Q: The target is the DUF2019 domain-containing protein from Afipia carboxidovorans.

Target sequence: MNALQNMTVEELVQLFSEITAKQGDALRHYKIQQYKKLFAQMMGVANELKSRPGDQRRALMVLYEHPLPKVRLMAAHMTLALAYPAARAVIQNIVDKKEWPFAGDAGMTLDNLDSGFYKPT

Starting antibody Fv: VH: QVQLVESGGGLVQPGGSLRLSCAASGFTFSKYAMSWVRQAPGKGLEWVSAIGAFLGTTYYADSVKGRFTISRDNSKNTLYLQMNSLRAEDTAVYYCARDKGKVGPFTGLDVWGQGTLVTVSS VL: QSALTQPASVSGSPGQSITISCTGTSSDVGNEYSVSWYQQHPGKAPKLMIYGVSKRPSGVSNRFSGSKSGNTASLTISGLQAGDEADYYCSSLASNDLGLVFGTGTKVEIK

Co-folded model of the target and the binder:
């Protein structure tokens, strides 16, 4: 719980990748309660990075080229406010490469960005 | 120096069990995802299992799922592979390998041990 | 888990370039980030030569380059040297995203 405050930025990035990789497994196997817990853990890591001087969520950009599409997708989500063109391109590529089942969420994210329904902070 | 050293291989009968160990040194073991990869004599590489650094999420090839258990002890800088219900086709050199740093599993195996031989023969 | 297909052997003369192919289904060699290449000399552990399709780890010669087109990844070795004689394996993310798959291996021979 409070261990996040003691982790380096690099450790938080690694933890983020492991949480989001496990989210992909949970989604594939319809483990909804596990997914909700992992989502909360992911937000905890992102919020810790955001709270550090200079908004260290930018460090998640190293995950844009991760082999696992769920890891790339969530790293892009968390960096839209900081690096919009690059983060959007990652989301668009998941749609363009048809990386199901994550391409659906990616497409919906793009639609919500374009309509203004989703305003990243 | 960054190093991985496997141990625990040997001769075992079909249906038997072995536990492999991999001692890590020269890097912060707790920060890296790790894998086991095997190679049957005269054959190619086969990925066996992986374990994450922080969550300890485990992954297994279909050929070993249910029979093998990967684990790690970060306080001892040691990776383990418990192998149960061994079969002749499990005969191989087993390599311990470190996943390329700091960004999670399956990003490339950048450090390898020299392997330990497991022979399953009746 | 099907292995990725590689030619059994490729040969070349010192100083020349060769290319090793690695082919699977779109789900096996399916994204631009998951392909790695390993070099293995006889009796030795594998060594990572390329990751992320085309990236070289620190300490790997720029004579080694990787690329991907469709369902085929390629490793190119330029300026062939005697020390390049080894077995080469590709790997990629398995189709279920829950593991790795290796190629069948290619022996590189220097004439």
């Amino acid at each position: 719980m409070n261990a996040l405050q003691n982790m380096t930025v690099e450790e938080l990035v690694q933890l983020f990748s492991e949480i989001t990789a496990k989210q992909g497994d949970a989604l594939r196997h319809y483990k909804i309660q596990q997914y909700k817990k992992l989502f909360a853990q992911m937000m905890g890591v992102a919020n810790e990075l955001k709270s550090r001087p200079g908004d260290q969520r930018r460090a998640l950009m190293v995950l844009y080229e991760h082999p696992l599409p769920k890891v790339r997708l969530m790293a892009a989500h968390m960096t839209l406010a900081l690096a919009y063109p690059a983060a959007r391109a990652v989301i668009q590529n998941i749609v363009d490469k048809k990386e199901w089942p994550f391409a659906g969420d990616a497409g919906m994210t793009l639609d919500n960005l374009d309509s203004g329904f989703y305003k990243p902070t | 120096q960054v190093q991985l050293v496997e141990s625990g291989g040997g001769l075992v009968q079909p249906g038997g069990s072995l536990r492999l160990s991999c001692a890590a040194s020269g890097f912060t073991f707790s920060k890296y995802a790790m894998s086991w990869v095997r190679q049957a004599p005269g054959k190619g590489l086969e990925w066996v299992s992986a374990i994450g650094a922080f969550l300890g999420t485990t992954y297994y090839a279909d050929s070993v799922k249910g029979r093998f258990t990967i684990s790690r002890d970060n306080s001892k800088n040691t990776l383990y592979l418990q192998m149960n219900s061994l079969r002749a086709e499990d005969t191989a050199v087993y390599y311990c390998a470190r996943d390329k740093g700091k960004v999670g599993p399956f990003t490339g195996l950048d450090v390898w041990g020299q392997g330990t031989l497991v022979t399953v023969s009746s | 888990q099907s292995a990725l297909t590689q030619p059994a052997s490729v040969s070349g003369s010192p100083g020349q370039s060769i290319t090793i192919s690695c082919t699977g289904t779109s789900s096996d060699v399916g994204n631009e980030y998951s392909v790695s290449w390993y070099q293995q000399h006889p009796g030795k552990a594998p060594k990572l030569m390329i990751y992320g399709v085309s990236k070289r780890p620190s300490g790997v010669s720029n004579r080694f380059s990787g690329s991907k087109s469709g369902n085929t990844a390629s490793l190119t070795i330029s300026g062939l040297q005697a020390g390049d004689e080894a077995d080469y394996y590709c790997s990629s993310l398995a189709s279920n995203d829950l593991g790795l798959v290796f190629g069948t291996g290619t022996k590189v021979e220097i004439k």

A: All structures and binding outcomes here are predictions, with no measured affinities behind them.

Q: Numbering runs sequentially along each chain, with HC and LC marking binder residues and the rest belonging to the target. HC Gly52 in CDR-H2 grazes Glu18, while HC Val103 in CDR-H3 rests on Leu63 and makes backbone hydrogen bonds with Gln14, Ser17 and His66. Does HC Gly52Leu + HC Val103Pro give a stronger or weaker predicted binder?

A: Stronger. The leucine packs against Glu18, and the proline against Val62 and Leu63. Added packing and a stiffer loop may outweigh the lost hydrogen bonds, though neither mutation can take sole credit. Both enter the working design.

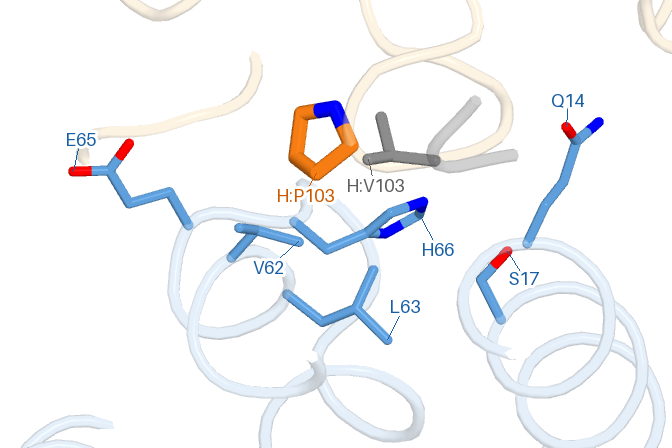
HC Val103Pro near Gln14, Val62, Leu63 and His66, with the old side chain gray, the new one orange and target residues blue. The close-ups each come from a single predicted structure, whose polar contacts are dashed; a bond that most other predictions lack is treated as absent in the text.

Q: HC Tyr32 only brushes Gln14, and HC Pro103 lies against Val62 and Leu63. Is modelled complex formation favoured or disfavoured by HC Tyr32Val + HC Pro103Asp?

A: Neither; it is about the same. The valine remains peripheral, and the aspartate trades packing for a backbone hydrogen bond with Ser17, perhaps an even exchange. The working design stays.

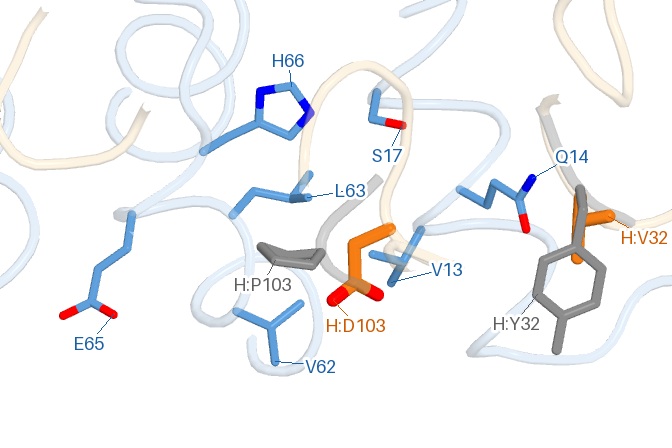
HC Pro103Asp and HC Tyr32Val with Gln14, Ser17, Val62 and Leu63.

Q: HC Phe54 covers Met7, Glu11, Gln14, Leu15 and Glu18, while LC Asp97 in CDR-L3 now has no steady contact. Would HC Phe54Ile + LC Asp97Glu be expected to bind less well than the working design?

A: No, better. The isoleucine keeps Gln14, Leu15 and Glu18, including the backbone hydrogen bond to Glu18. The glutamate forms a salt bridge with Arg28 and packs on Pro69, probably thanks to its extra reach. Both are kept.

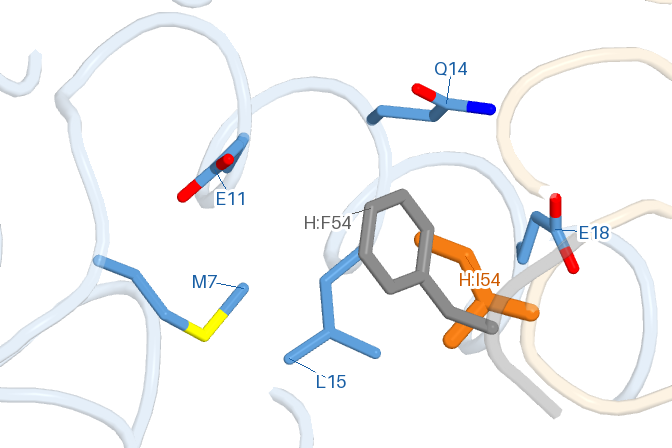
HC Phe54Ile with Met7, Glu11, Gln14, Leu15 and Glu18.

Q: HC Thr57 skims Lys22, and LC Tyr33 in CDR-L1 sits against Glu65, Pro67 and Arg72. Is HC Thr57Ser + LC Tyr33Trp predicted to be stronger or weaker?

A: Much weaker, so it is dropped. The serine hydrogen-bonds to Lys22, but the pose shifts and the tryptophan finds no steady partner. Its larger ring may not fit the tyrosine's site.

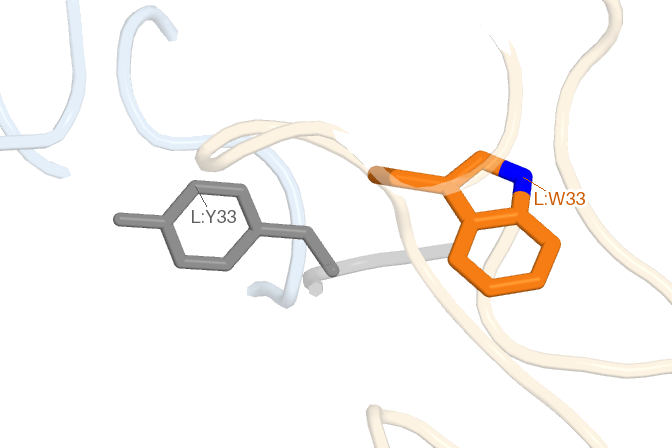
LC Tyr33Trp, with the old binder overlaid on the new pose and no target residue close enough to draw.

Q: HC Asp99 has no steady contact, and LC Leu98 hardly reaches Arg28. Do the predictions favour or disfavour the complex with HC Asp99Glu + LC Leu98Ser?

A: They favour it, and both mutations carry forward. Neither new residue holds the target, so direct contacts don't explain the gain. Elsewhere HC Leu55 meets Leu15 and LC Leu93 meets Pro67, which hints at loops settling differently.

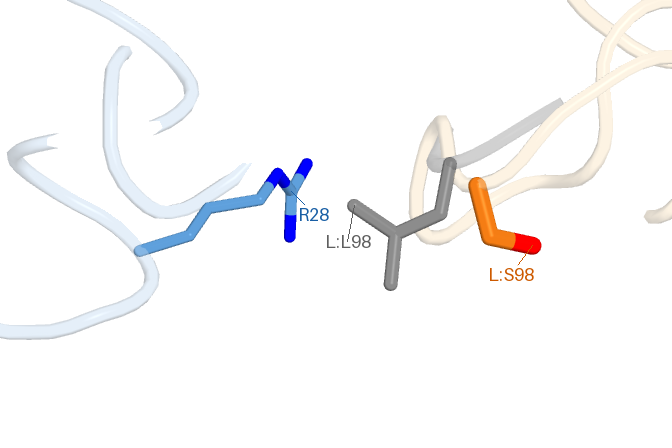
LC Leu98Ser beside Arg28.

Q: HC Leu52 leans on Glu18, and HC Ile54 on Gln14, Leu15 and Glu18. Would HC Leu52Gly + HC Ile54Arg bind less well in the prediction?

A: Yes, far less well, and it is rejected. No reliable pose emerges, so there are no contacts to read. The starting design also has glycine there, casting suspicion on the arginine, whose charge may suit the patch around Leu15 poorly.

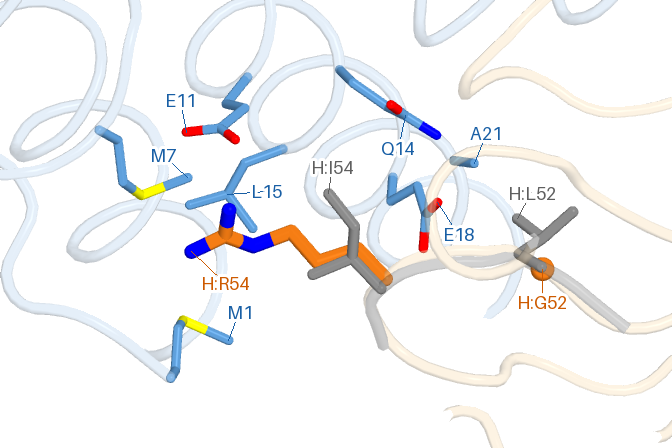
HC Ile54Arg and HC Leu52Gly overlaid on the earlier pose, near Gln14, Leu15 and Glu18.

Q: LC Asn31 hydrogen-bonds to the backbone of Pro67, and HC Thr57 is at the edge of Lys22. With HC Thr57Ser + LC Asn31Asp, is predicted binding stronger or weaker?

A: Much weaker, and the pair is discarded. The serine packs on Lys22, but the aspartate loses hold, and neighbouring LC Glu32 loses its salt bridge with Lys97. Aspartate lacks the amide needed to donate a hydrogen bond to a backbone carbonyl. Still, both variants containing HC Thr57Ser fare badly, so it may share the blame.

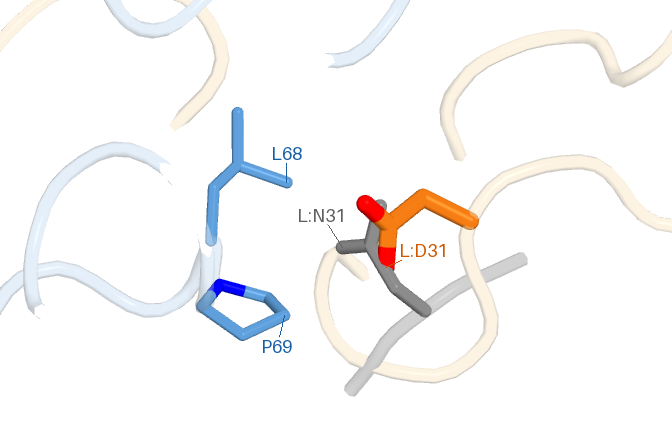
LC Asn31Asp near Leu68 and Pro69, with the old binder overlaid on the new pose.

Q: LC Asn31 bonds to Pro67, and LC Ser34 packs against the same proline. Is computed complex formation favoured or disfavoured by LC Asn31Gln + LC Ser34Val?

A: Strongly disfavoured, so neither stays. The glutamine only grazes Lys97 and Glu99, the valine has no steady contact, and LC Tyr33 loses its packing. An amide alone seems insufficient; side-chain length and a close fit probably matter too.

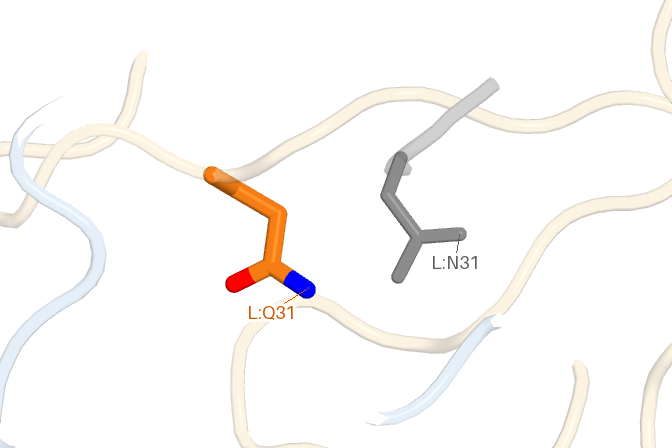
LC Asn31Gln, with the old binder overlaid on the new pose and no target residue within drawing range.

Q: HC Lys31 has a backbone hydrogen bond with Gln14. LC Glu97 pairs with Arg28 and touches Leu68 and Pro69. Would HC Lys31Tyr + LC Glu97Trp be expected to bind less well?

A: Yes, far less well, and it is set aside. In a shifted pose, the tyrosine reaches Thr8, Glu10 and Glu11, and the tryptophan lies on Ala21 and Asp25. The new aromatic contacts apparently cannot replace the Arg28 salt bridge and the lost CDR-L1 links to Pro67 and Lys97.

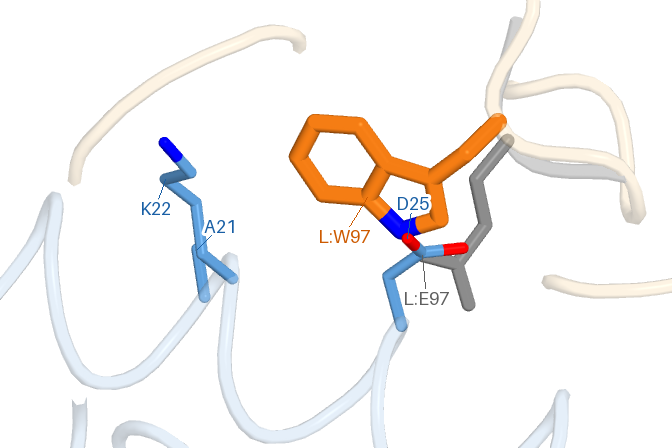
LC Glu97Trp near Ala21, Lys22 and Asp25, with the old binder overlaid on the new pose.

Q: HC Ala53 and LC Asn96 make backbone hydrogen bonds with Glu18 and Arg28, respectively. Is HC Ala53His + LC Asn96Trp a stronger or weaker binder as modelled?

A: Weaker, so the working design stands. The tryptophan spreads over Gly24, Arg28, Pro101 and Phe102, while the histidine just brushes Gln14 and Glu18. Both hydrogen bonds disappear, suggesting that bulk disturbs the backbone's approach.

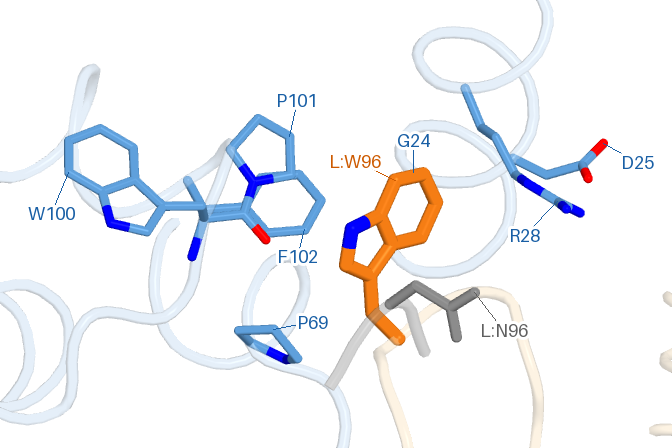
LC Asn96Trp among Gly24, Arg28, Pro101 and Phe102, with the old binder overlaid on the new pose.

Q: HC Phe106 covers Pro67 and Leu68, while HC Thr57 scarcely meets Lys22. Do the predictions favour or disfavour the complex with HC Thr57Gln + HC Phe106Asn?

A: They strongly disfavour it, and neither is kept. The glutamine packs on Lys22, but the asparagine hardly reaches Pro67, and HC Pro103 leaves Glu65 and His66. A small polar group is probably a poor cover for this nonpolar patch.

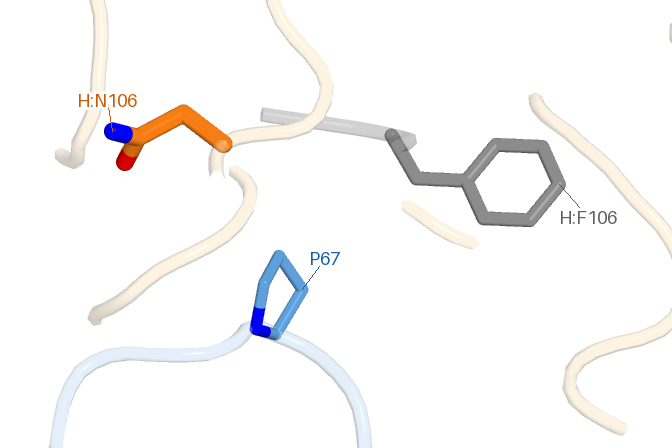
HC Phe106Asn beside Pro67, with the old binder overlaid on the new pose.

Q: HC Tyr59 lightly touches Ala21 and Leu68, and LC Lys55 in CDR-L2 forms a salt bridge with Glu65. Would HC Tyr59Ala + LC Lys55Gln be predicted to bind less well?

A: Yes, by a wide margin, so it is dropped. Neither replacement keeps a steady contact, the pose moves, and HC Phe106 and LC Tyr33 come off Pro67. Losing the charge pair, the tyrosine's support or both could be responsible.

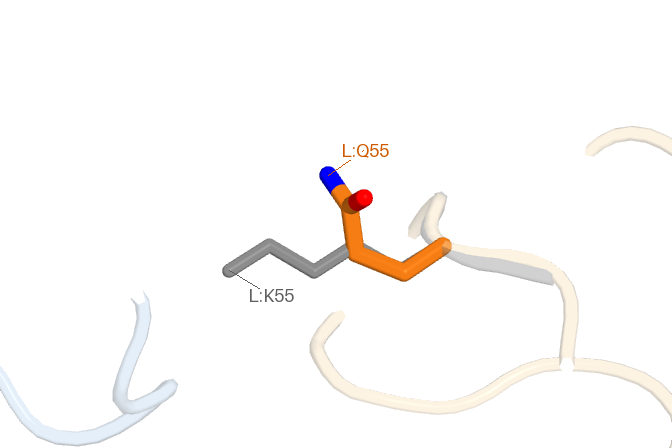
LC Lys55Gln, with the old binder overlaid on the new pose and no target residue near enough to show.

Q: HC Phe106 rests on Pro67 and Leu68, and LC Tyr33 on Glu65, Pro67 and Arg72. Does HC Phe106Pro + LC Tyr33Arg make predicted binding stronger or weaker?

A: Much weaker, and it is rejected. The proline touches His66 and Pro67 but misses Leu68. The arginine gains a salt bridge with Glu65 yet sits close to Arg72, so repulsion may offset that gain.

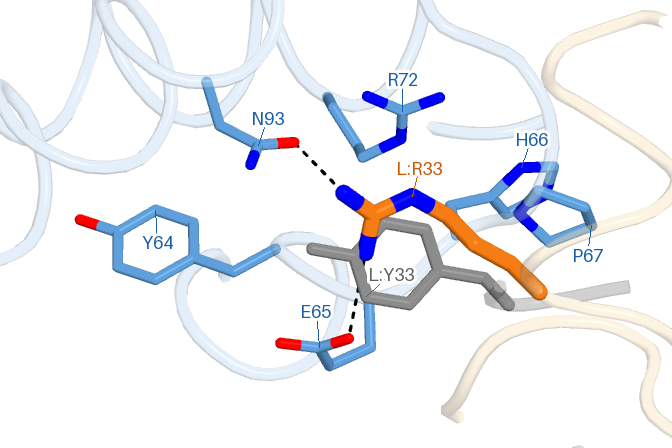
LC Tyr33Arg with Glu65, Pro67 and Arg72.

Q: HC Gly56 grazes Glu18, and LC Leu93 packs on Pro67. Is the modelled complex favoured or disfavoured by HC Gly56Leu + LC Leu93Ile?

A: Neither; it is comparable, and the working design is unchanged. The leucine still only grazes Glu18, while the isoleucine contacts Leu68 instead, plausibly swapping one nonpolar contact for another.

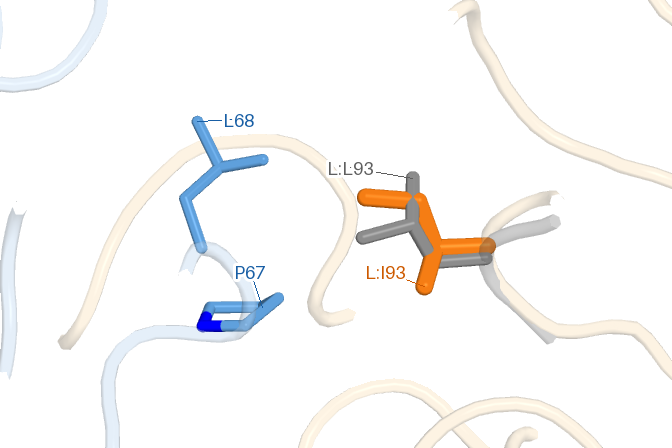
LC Leu93Ile with Pro67 and Leu68.

Q: Which design is best overall?

A: The one carrying HC Gly52Leu + HC Phe54Ile + HC Asp99Glu + HC Val103Pro + LC Asp97Glu + LC Leu98Ser. It is predicted to bind far better than the start, with a confidently modelled interface.

Final sequence: VH: QVQLVESGGGLVQPGGSLRLSCAASGFTFSKYAMSWVRQAPGKGLEWVSAILAILGTTYYADSVKGRFTISRDNSKNTLYLQMNSLRAEDTAVYYCAREKGKPGPFTGLDVWGQGTLVTVSS VL: QSALTQPASVSGSPGQSITISCTGTSSDVGNEYSVSWYQQHPGKAPKLMIYGVSKRPSGVSNRFSGSKSGNTASLTISGLQAGDEADYYCSSLASNESGLVFGTGTKVEIK

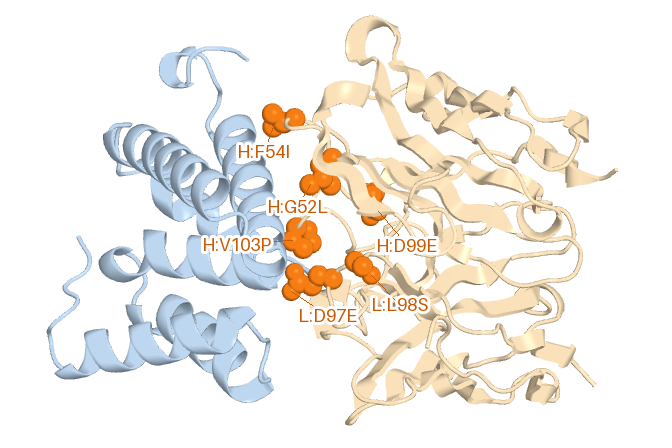
The final complex, with the target pale blue, the binder pale orange and side chains that differ from the start as orange spheres.

Q: What does this target want from a binder?

A: The predictions favour aliphatic side chains at HC positions 52, 54 and 55 along the helix bearing Gln14, Leu15 and Glu18, with a small HC Ala53 and backbone hydrogen bonds to Glu18. Around the Pro67 loop, they favour the rings of HC Phe106 and LC Tyr33, the short amide of LC Asn31 and a small LC Ser34. Salt bridges complete the interface: LC Glu97 with Arg28, LC Lys55 with Glu65, and LC Glu32 with Lys97. HC position 103 and LC position 93 appear more tolerant.

They argue against arginine at HC position 54, a positive charge beside Arg72, and large rings that displace hydrogen bonds or charge pairs. Every variant replacing HC Thr57 also fares poorly. Since all mutations come in pairs, these single-position preferences remain inferences.